The target is the damage-inducible protein DinB from Gammaproteobacteria.

Target sequence: MQFAKAFQYKKWANRNLLDYGEQQFSKLPESDGTFFIRILNHTTVVDSLFISRILGEPEKYRGDNTVETPTLSALRDTMNLNDSWLVHYAESAS

Starting binder: SREEYYRELAEAISRIPVDDPFDELLLFIAAQASALALFVSPELKEELRRAVIDRDAERIMDVAERIIRELGLPPEPYEKEIEEIRRR

This is the structural model for those sequences.
Amino acid sequence: MQFAKAFQYKKWANRNLLDYGEQQFSKLPESDGTFFIRILNHTTVVDSLFISRILGEPEKYRGDNTVETPTLSALRDTMNLNDSWLVHYAESAS
Amino acid sequence: SREEYYRELAEAISRIPVDDPFDELLLFIAAQASALALFVSPELKEELRRAVIDRDAERIMDVAERIIRELGLPPEPYEKEIEEIRRR
């Protein structure tokens, strides 16, 4: 939790990845697009777990991913929210 | 098959431990690289799959860098993530 730079870099990397993926997403077959979203969605579930533990709140998810596959837009919103929260937390705790 | 590839890779990534903040960084690199591998040569795809299944942290990071460069993405965000993992 002392890794403010690590979270800043993760947020930056995720931003670049989503920008690239959004540009290319319509070119993917449906199964490739589902994989793209779900592999990154797993990382949002992991982030939510850490955020819940830090806040002392119940975990939101039972498993390692969600039953439904979000839209790319919803994924981006969740990743931005989690990354921003974690960066702010890490900067405050350092 | 494509479906088998996706299943194996997703399962391998879900097994990366998340109790250690450094393991979380490796998880993110592996997931980021797996998403980007949809757009690279079959050879790099297979190299990544093997590295992730084997949990070979150094190979995952090396293949991820090669994927970033093959796609022409700015390398700096990913290089900085990798530097943080290696500082351990």
């Amino acid at each position: 939790m002392q890794f403010a730079k690590a979270f800043q870099y993760k947020k930056w990397a995720n931003r670049n990845l989503l920008d690239y993926g959004e540009q290319q997403f319509s070119k993917l077959p449906e199964s490739d697009g589902t994989f793209f979203i779900r592999i990154l969605n797993h990382t949002t579930v992991v982030d939510s777990l850490f955020i819940s533990r830090i806040l002392g709140e119940p975990e939101k998810y039972r498993g390692d991913n969600t039953v439904e596959t979000p839209t790319l837009s919803a994924l981006r919103d969740t990743m931005n929210l989690n990354d921003s929260w974690l960066v702010h937390y890490a900067e405050s705790a350092s | 098959s494509r479906e088998e590839y996706y299943r194996e890779l997703a399962e391998a990534i879900s097994r990366i431990p998340v109790d250690d903040p450094f393991d979380e960084l490796l998880l993110f690199i592996a997931a980021q690289a797996s998403a980007l591998a949809l757009f690279v040569s079959p050879e790099l795809k297979e190299e990544l799959r093997r590295a992730v299944i084997d949990r070979d942290a150094e190979r995952i990071m090396d293949v991820a860098e090669r994927i970033i460069r093959e796609l022409g993405l700015p390398p700096e965000p990913y290089e900085k993530e990798i530097e943080e993992i290696r500082r351990r």

Every structure and binding outcome described here is a computational prediction, not a measurement.

Problem: What is the likely effect of L73→F and P77→D on the starting binder, which serves as the first reference?

Solution: A predicted loss in binding. In a binder loop, F73 keeps leucine's contact with target Y20 and adds N16 and L17. In helix 5, however, D77 gives up proline's packing against target W12 and A13. A charged side chain plausibly suits that nonpolar patch poorly, though either substitution could be responsible.

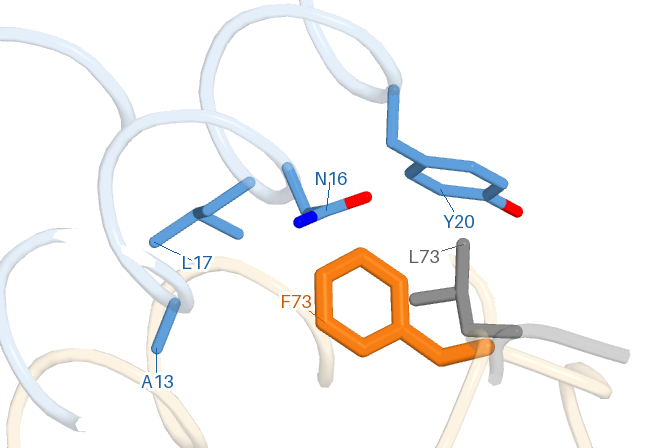
L73→F beside target N16, L17 and Y20, with the old side chain gray, the new one orange and target residues blue. In every panel, a dashed line is a polar contact in that particular model; the text goes by what most predictions agree on, which may be fewer bonds.

Problem: Should we worry that A10→G and K80→V might weaken predicted binding?

Solution: Yes, binding is predicted to worsen. Binder position 10 only grazes the target either way, and V80 still meets target Y9, but nearby binder E84 loses target A6 and Y9. Glycine and valine both favor helices less than the residues they replace, which may be the cost.

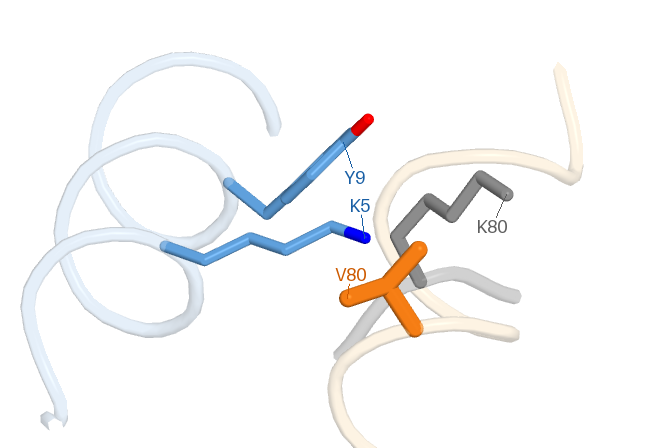
K80→V with target K5 and Y9.

Problem: Do Q32→F, L71→Y and L73→F hurt binding?

Solution: Yes, the predicted loss is large. In binder helix 2, F32 lies against target A13 and L17 but cannot make glutamine's hydrogen bond to N14. Binder Y71 stays on target Y20, while F73 moves to W12 and N16. The whole pose shifts, suggesting that the added rings are hard to accommodate together.

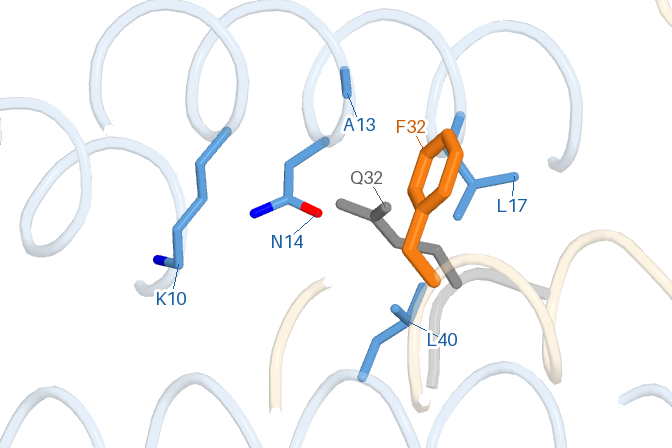
Q32→F with target A13, N14 and L17.

Problem: Is the candidate with V18→P, E24→L and Y78→F predicted to improve on the reference?

Solution: No, it is a step backward. Binder L24 removes a negative charge near target D47 and packs against F7, V46 and F50, which looks reasonable. But loop residue P18 trades target F50 for V46 and a backbone hydrogen bond to R53, and F78 leaves target A13, N16 and L17 for Q8 and Y9. Binder Q32 also loses its bond to target N14, so the rearrangement may outweigh any local gain.

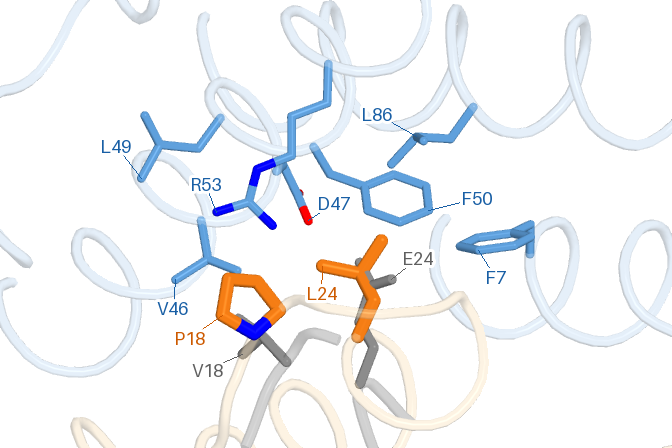
E24→L and V18→P with target F7, V46, F50 and R53.

Problem: What is the verdict on E24→R, Q32→N and P77→Q?

Solution: Unfavorable, as binding is predicted to weaken. Binder R24 ends the repulsion with target D47 but forms no salt bridge, touching just F50. N32 preserves the bond to target N14, and Q77 slides from target A13 toward Y9. Binder F28 loses target T43 and D47, although no single contact clearly explains the result.

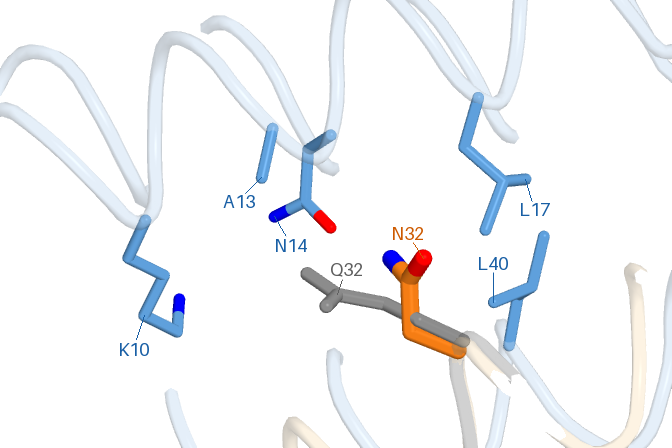
Q32→N with target N14 and L17.

Problem: If the reference acquired R2→I, E24→M and L36→Y, which way would predicted binding move?

Solution: Probably nowhere. Binder I2 forfeits a salt bridge to target D32, while the uncharged M24 settles against target F7, D47 and F50. Y36 covers target L17 and Y20 as leucine did. A loss and a gain may be cancelling.

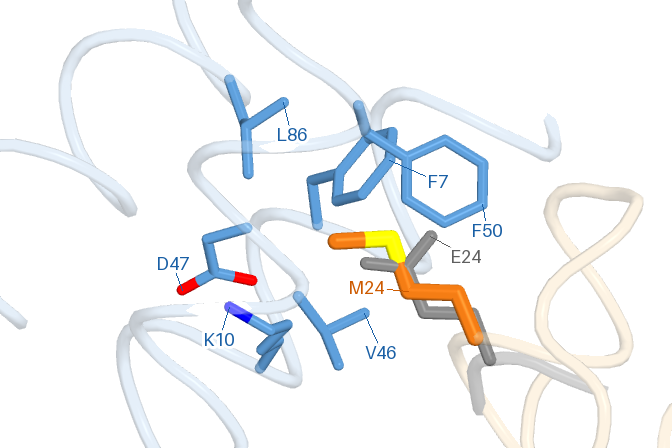
E24→M with target F7, D47 and F50.

Problem: What is the likely effect of Y6→K and Y78→F?

Solution: A predicted gain in binding. In binder helix 1, tyrosine offered target D32 a hydrogen bond; K6 offers a salt bridge, bonds to target S31 and still packs against F35. F78 keeps target A13 and N16 but, lacking a hydroxyl, drops the hydrogen bonds to the target backbone. The charge pairing is an appealing explanation, though it is not tested alone. Both substitutions carry forward into the new reference.

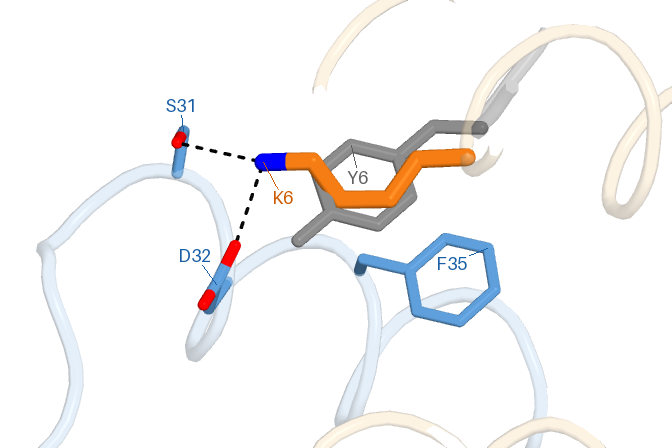
Y6→K with target S31, D32 and F35.

Problem: Is there reason to fear that A10→V, I13→Q and L25→E will damage binding?

Solution: Yes, binding is predicted to suffer. Binder V10 gains target F35, and Q13 bonds to the backbone of target I39 and reaches H42. Yet E25 nearly lets go of target A6. Putting polar groups where two hydrophobic side chains sat may cost more in shed water than the new hydrogen bond repays.

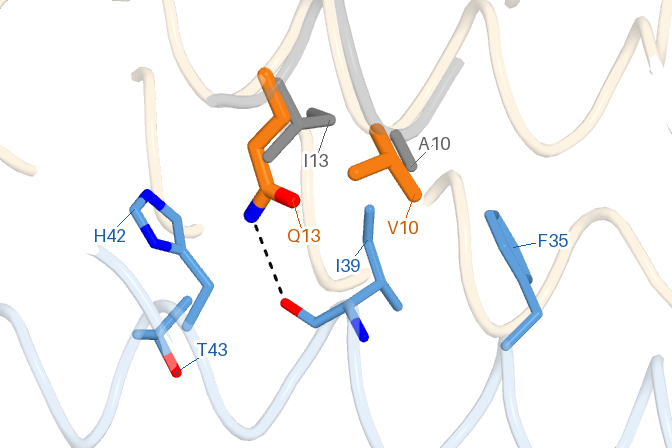
I13→Q and A10→V with target F35, I39 and H42.

Problem: Do K6→F, E24→I and L25→F hurt binding?

Solution: Yes, they are predicted to. Binder F6 retains target F35 but loses both the salt bridge to D32 and the bond to S31. I24 and F25 merely keep the existing contacts with target F50 and A6. Polar links thus seem to be surrendered for little new packing.

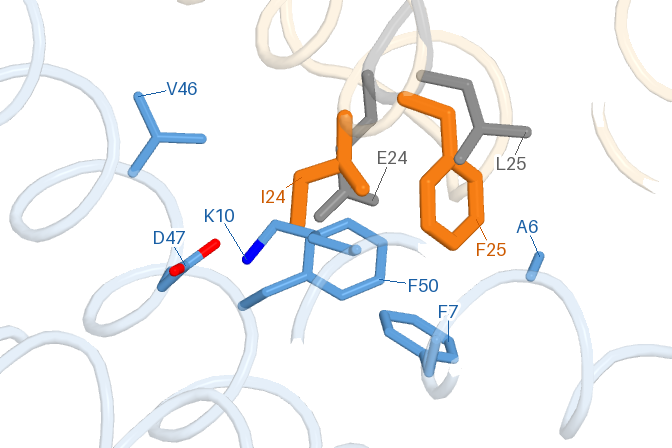
E24→I and L25→F with target A6 and F50.

Problem: Would S34→T with E84→Q be expected to beat the reference?

Solution: No, it is expected to fall behind. Binder T34 presses more closely on target F35 and I39, but binder L9 and I13 lose those same partners, as if displaced by the added methyl group. In helix 5, Q84 leaves target A6 and Y9 for Q2.

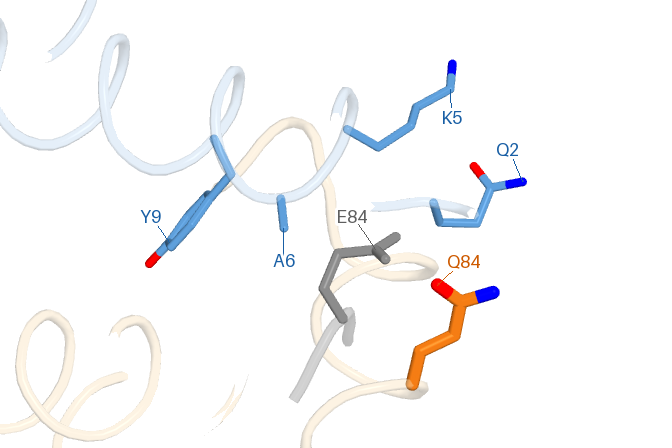
E84→Q with target Q2, A6 and Y9.

Problem: What is the verdict on Q32→R, P77→A and E81→S?

Solution: Unfavorable, with a predicted drop in binding. Binder R32 bonds to target N16 and the backbone of A13 instead of N14. A77 keeps target W12 and A13, but the short S81 no longer reaches target K10. Arginine may be too long for the site glutamine occupies, and serine too small for its own.

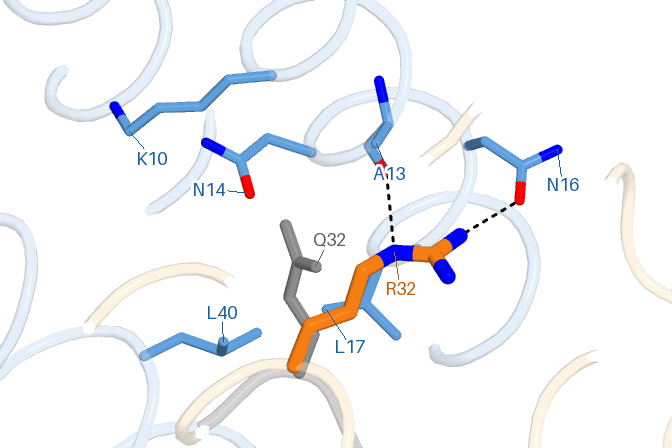
Q32→R with target A13, N14 and N16.

Problem: Where would predicted binding go if the reference took on K6→R, L38→N and F39→Y?

Solution: Sharply downward, most likely. Binder R6 preserves the links to target S31 and D32. Near the end of helix 2, however, N38 loses target F35 and F36, and Y39 also loses F36. These aromatic target residues probably need a nonpolar cover, and both replacements add polarity.

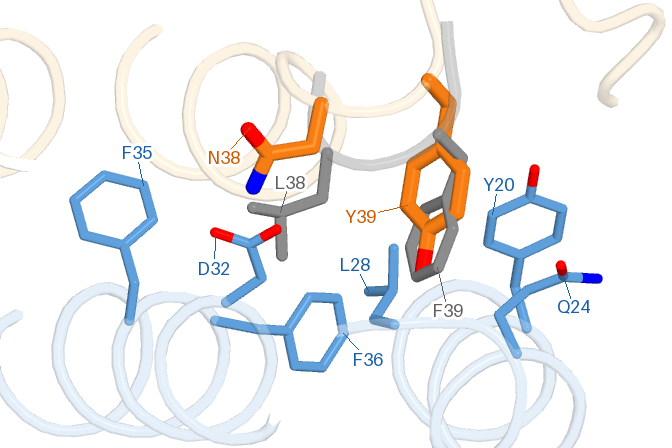
F39→Y and L38→N with target Y20, L28, F35 and F36.

Problem: What is the likely effect of E76→L and K80→V?

Solution: Binding is predicted to weaken. Binder E76 rested on target W12 and K80 on target Y9, and neither replacement holds a steady contact. Long charged side chains can lay their carbon stems on a ring while their tips stay in water, which these branched residues may fail to mimic.

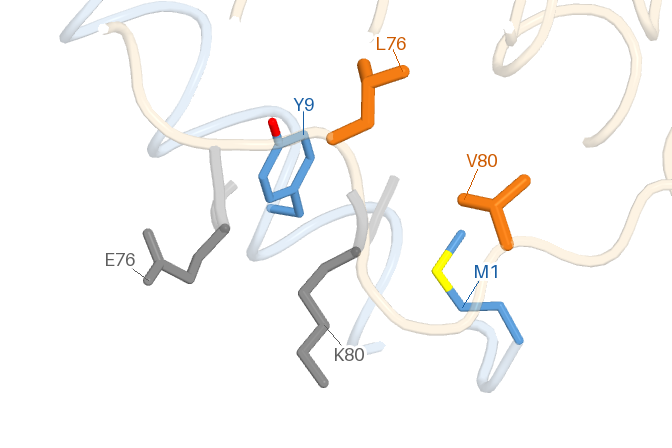
E76→L and K80→V with target M1 and Y9, the old binder laid onto the new pose.

Problem: Should we be concerned about L38→H and F78→L?

Solution: Yes, binding is predicted to be much worse. Binder H38 touches target D32 but loses F35 and F36, and neighboring binder F39 loses F36 too. L78 moves from target A13 and N16 to Y9. As with asparagine, a more polar residue at binder position 38 accompanies a large loss, pointing to a need for hydrophobic packing there.

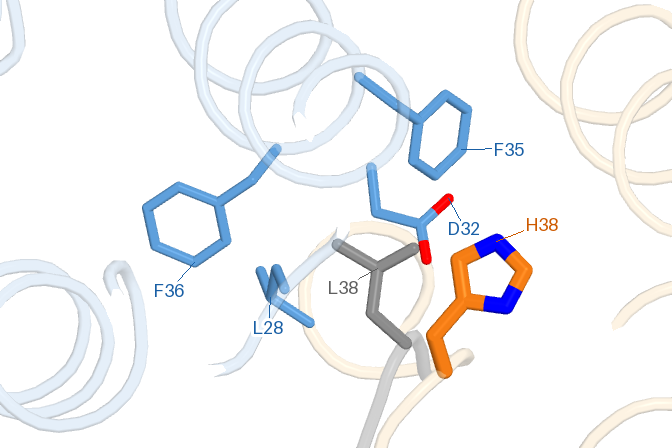
L38→H with target D32, F35 and F36.

Problem: Do V18→M, F78→L and E84→L hurt binding?

Solution: No, predicted binding is essentially unchanged. Binder M18 adds target L49 to V46, and L84 adds target K5 to A6 and Y9, while L78 makes no lasting contact. Since leucine at 78 is tolerated here, L38→H becomes the stronger suspect in the previous candidate.

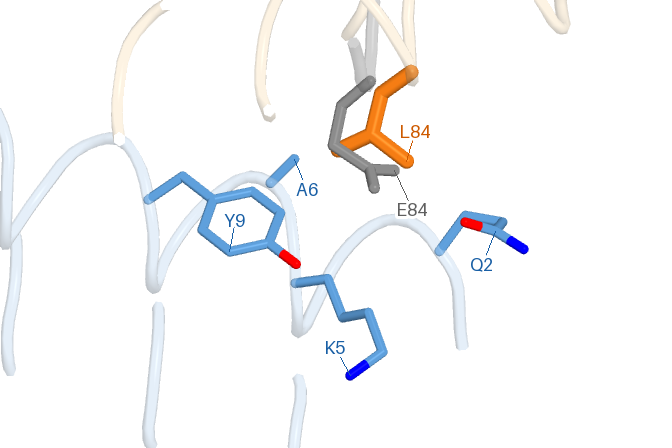
E84→L with target K5, A6 and Y9.

Problem: Is the candidate with E3→D, P21→D and F78→N predicted to improve on the reference?

Solution: No, the two are roughly equal. Binder D3 gives up a hydrogen bond to target S31 but also escapes the like charge of target D32. D21 gains target F3, and N78 leaves target A13 and N16. Again, binder position 78 seems dispensable.

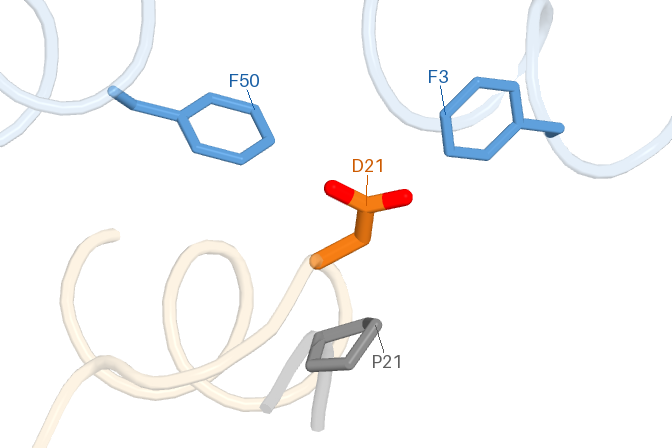
P21→D with target F3 and F50.

Problem: What is the verdict on P21→L, P77→I and E81→W?

Solution: Unfavorable, as modelled binding weakens. Binder L21 gains target F3, F7 and F50, I77 adds target N16, and W81 spreads across target A6, Y9 and K10. Binder F78 and E84 lose some packing, but the contacts do not really explain the decline. Removing two prolines may alter the backbone's preferred shape.

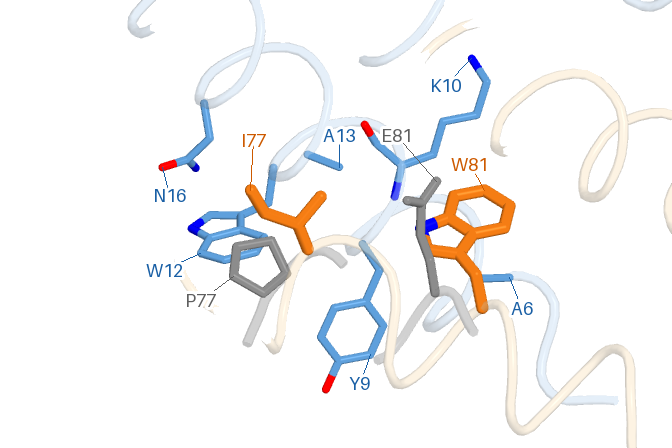
E81→W and P77→I with target Y9, K10, W12 and N16.

Problem: If the reference acquired A31→L, F39→Y and L73→F, which way would binding move?

Solution: Far downward, according to the prediction. Binder L31 pushes against target I39, H42 and T43, which alanine at most brushed, and binder L9 and I13 lose their packing. Y39 loses target Q24 and F36, while F73 adds target N16 and L17. Extra bulk in the middle of helix 2 may pry the surfaces apart, though the other two substitutions have also appeared only in weaker candidates.

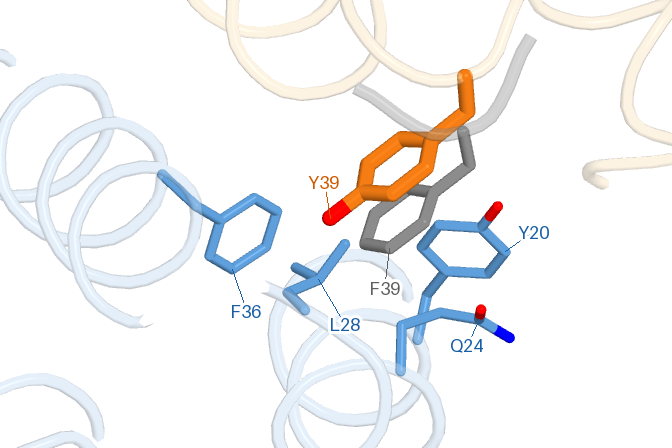
F39→Y with target Y20, Q24 and F36.

Problem: What is the likely effect of F22→Y, E24→L and F28→Q?

Solution: Binding is predicted to strengthen. Binder L24 replaces an acid near target D47 with packing against F7, V46, D47 and F50. Q28 gives up target T43 and D47, keeps K10 and adds a hydrogen bond to N14. Y22 touches target M1, and binder P21 and L25 both gain target F7. E24→L also appeared in a weaker candidate, so the credit belongs to the combination, and all three substitutions are kept.

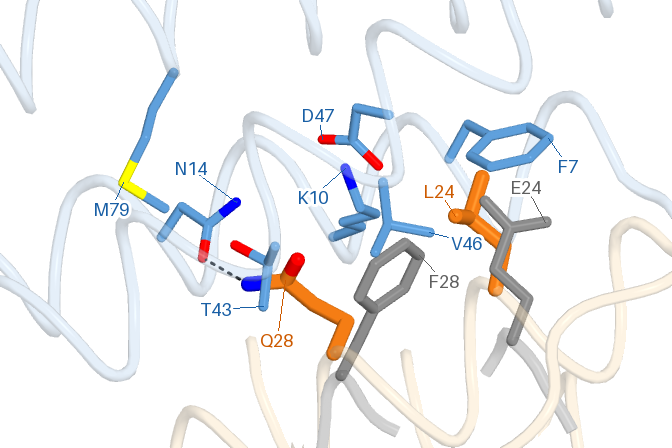
E24→L and F28→Q with target F7, K10, N14 and D47.

This candidate is the best overall, carrying Y6→K, F22→Y, E24→L, F28→Q and Y78→F. It is predicted to bind better than the starting design, with a confidently modelled interface.

Final binder: SREEYKRELAEAISRIPVDDPYDLLLLQIAAQASALALFVSPELKEELRRAVIDRDAERIMDVAERIIRELGLPPEPFEKEIEEIRRR

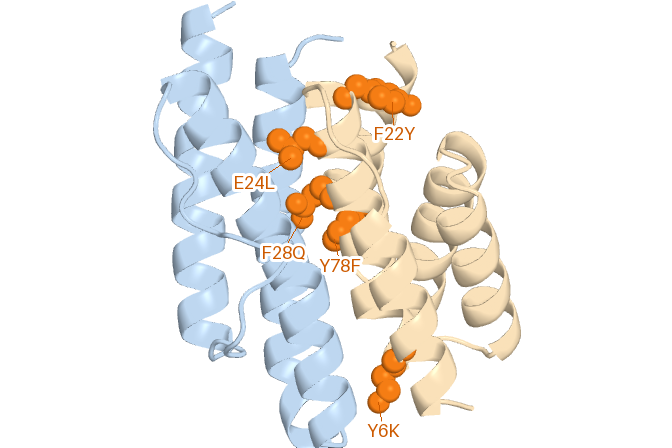
The final complex, with the target pale blue, the binder pale orange and the side chains that differ from the start as orange spheres.

The predictions favor a binder whose helix 2 matches the target's alternating nonpolar and polar patches. At one end, L24 and L25, helped by P21, cover the aromatic patch around target F3, F7 and F50, without placing an acid beside target D47. In the middle, glutamines at binder positions 28 and 32 hydrogen-bond to target N14. At the other end, binder A35, L36, L38 and F39 provide nonpolar cover for target L17, Y20, L28, F35 and F36.

On the flanks, the models favor binder R2 and K6 as positive partners for target D32, with hydrophobic L9 and I13 against target F35 and I39. Helix 5 appears best served by keeping P77 and the long side chains of E76, K80 and E81 along target Y9, K10, W12 and A13. Binder position 78 seems permissive.

The clearest things to avoid are polar replacements for binder L38 or F39, followed by changes to Q32 or P77 and added bulk at 31 or 73. Because substitutions always come in groups, each of these preferences remains an inference, and extra contacts alone do not ensure better predicted binding.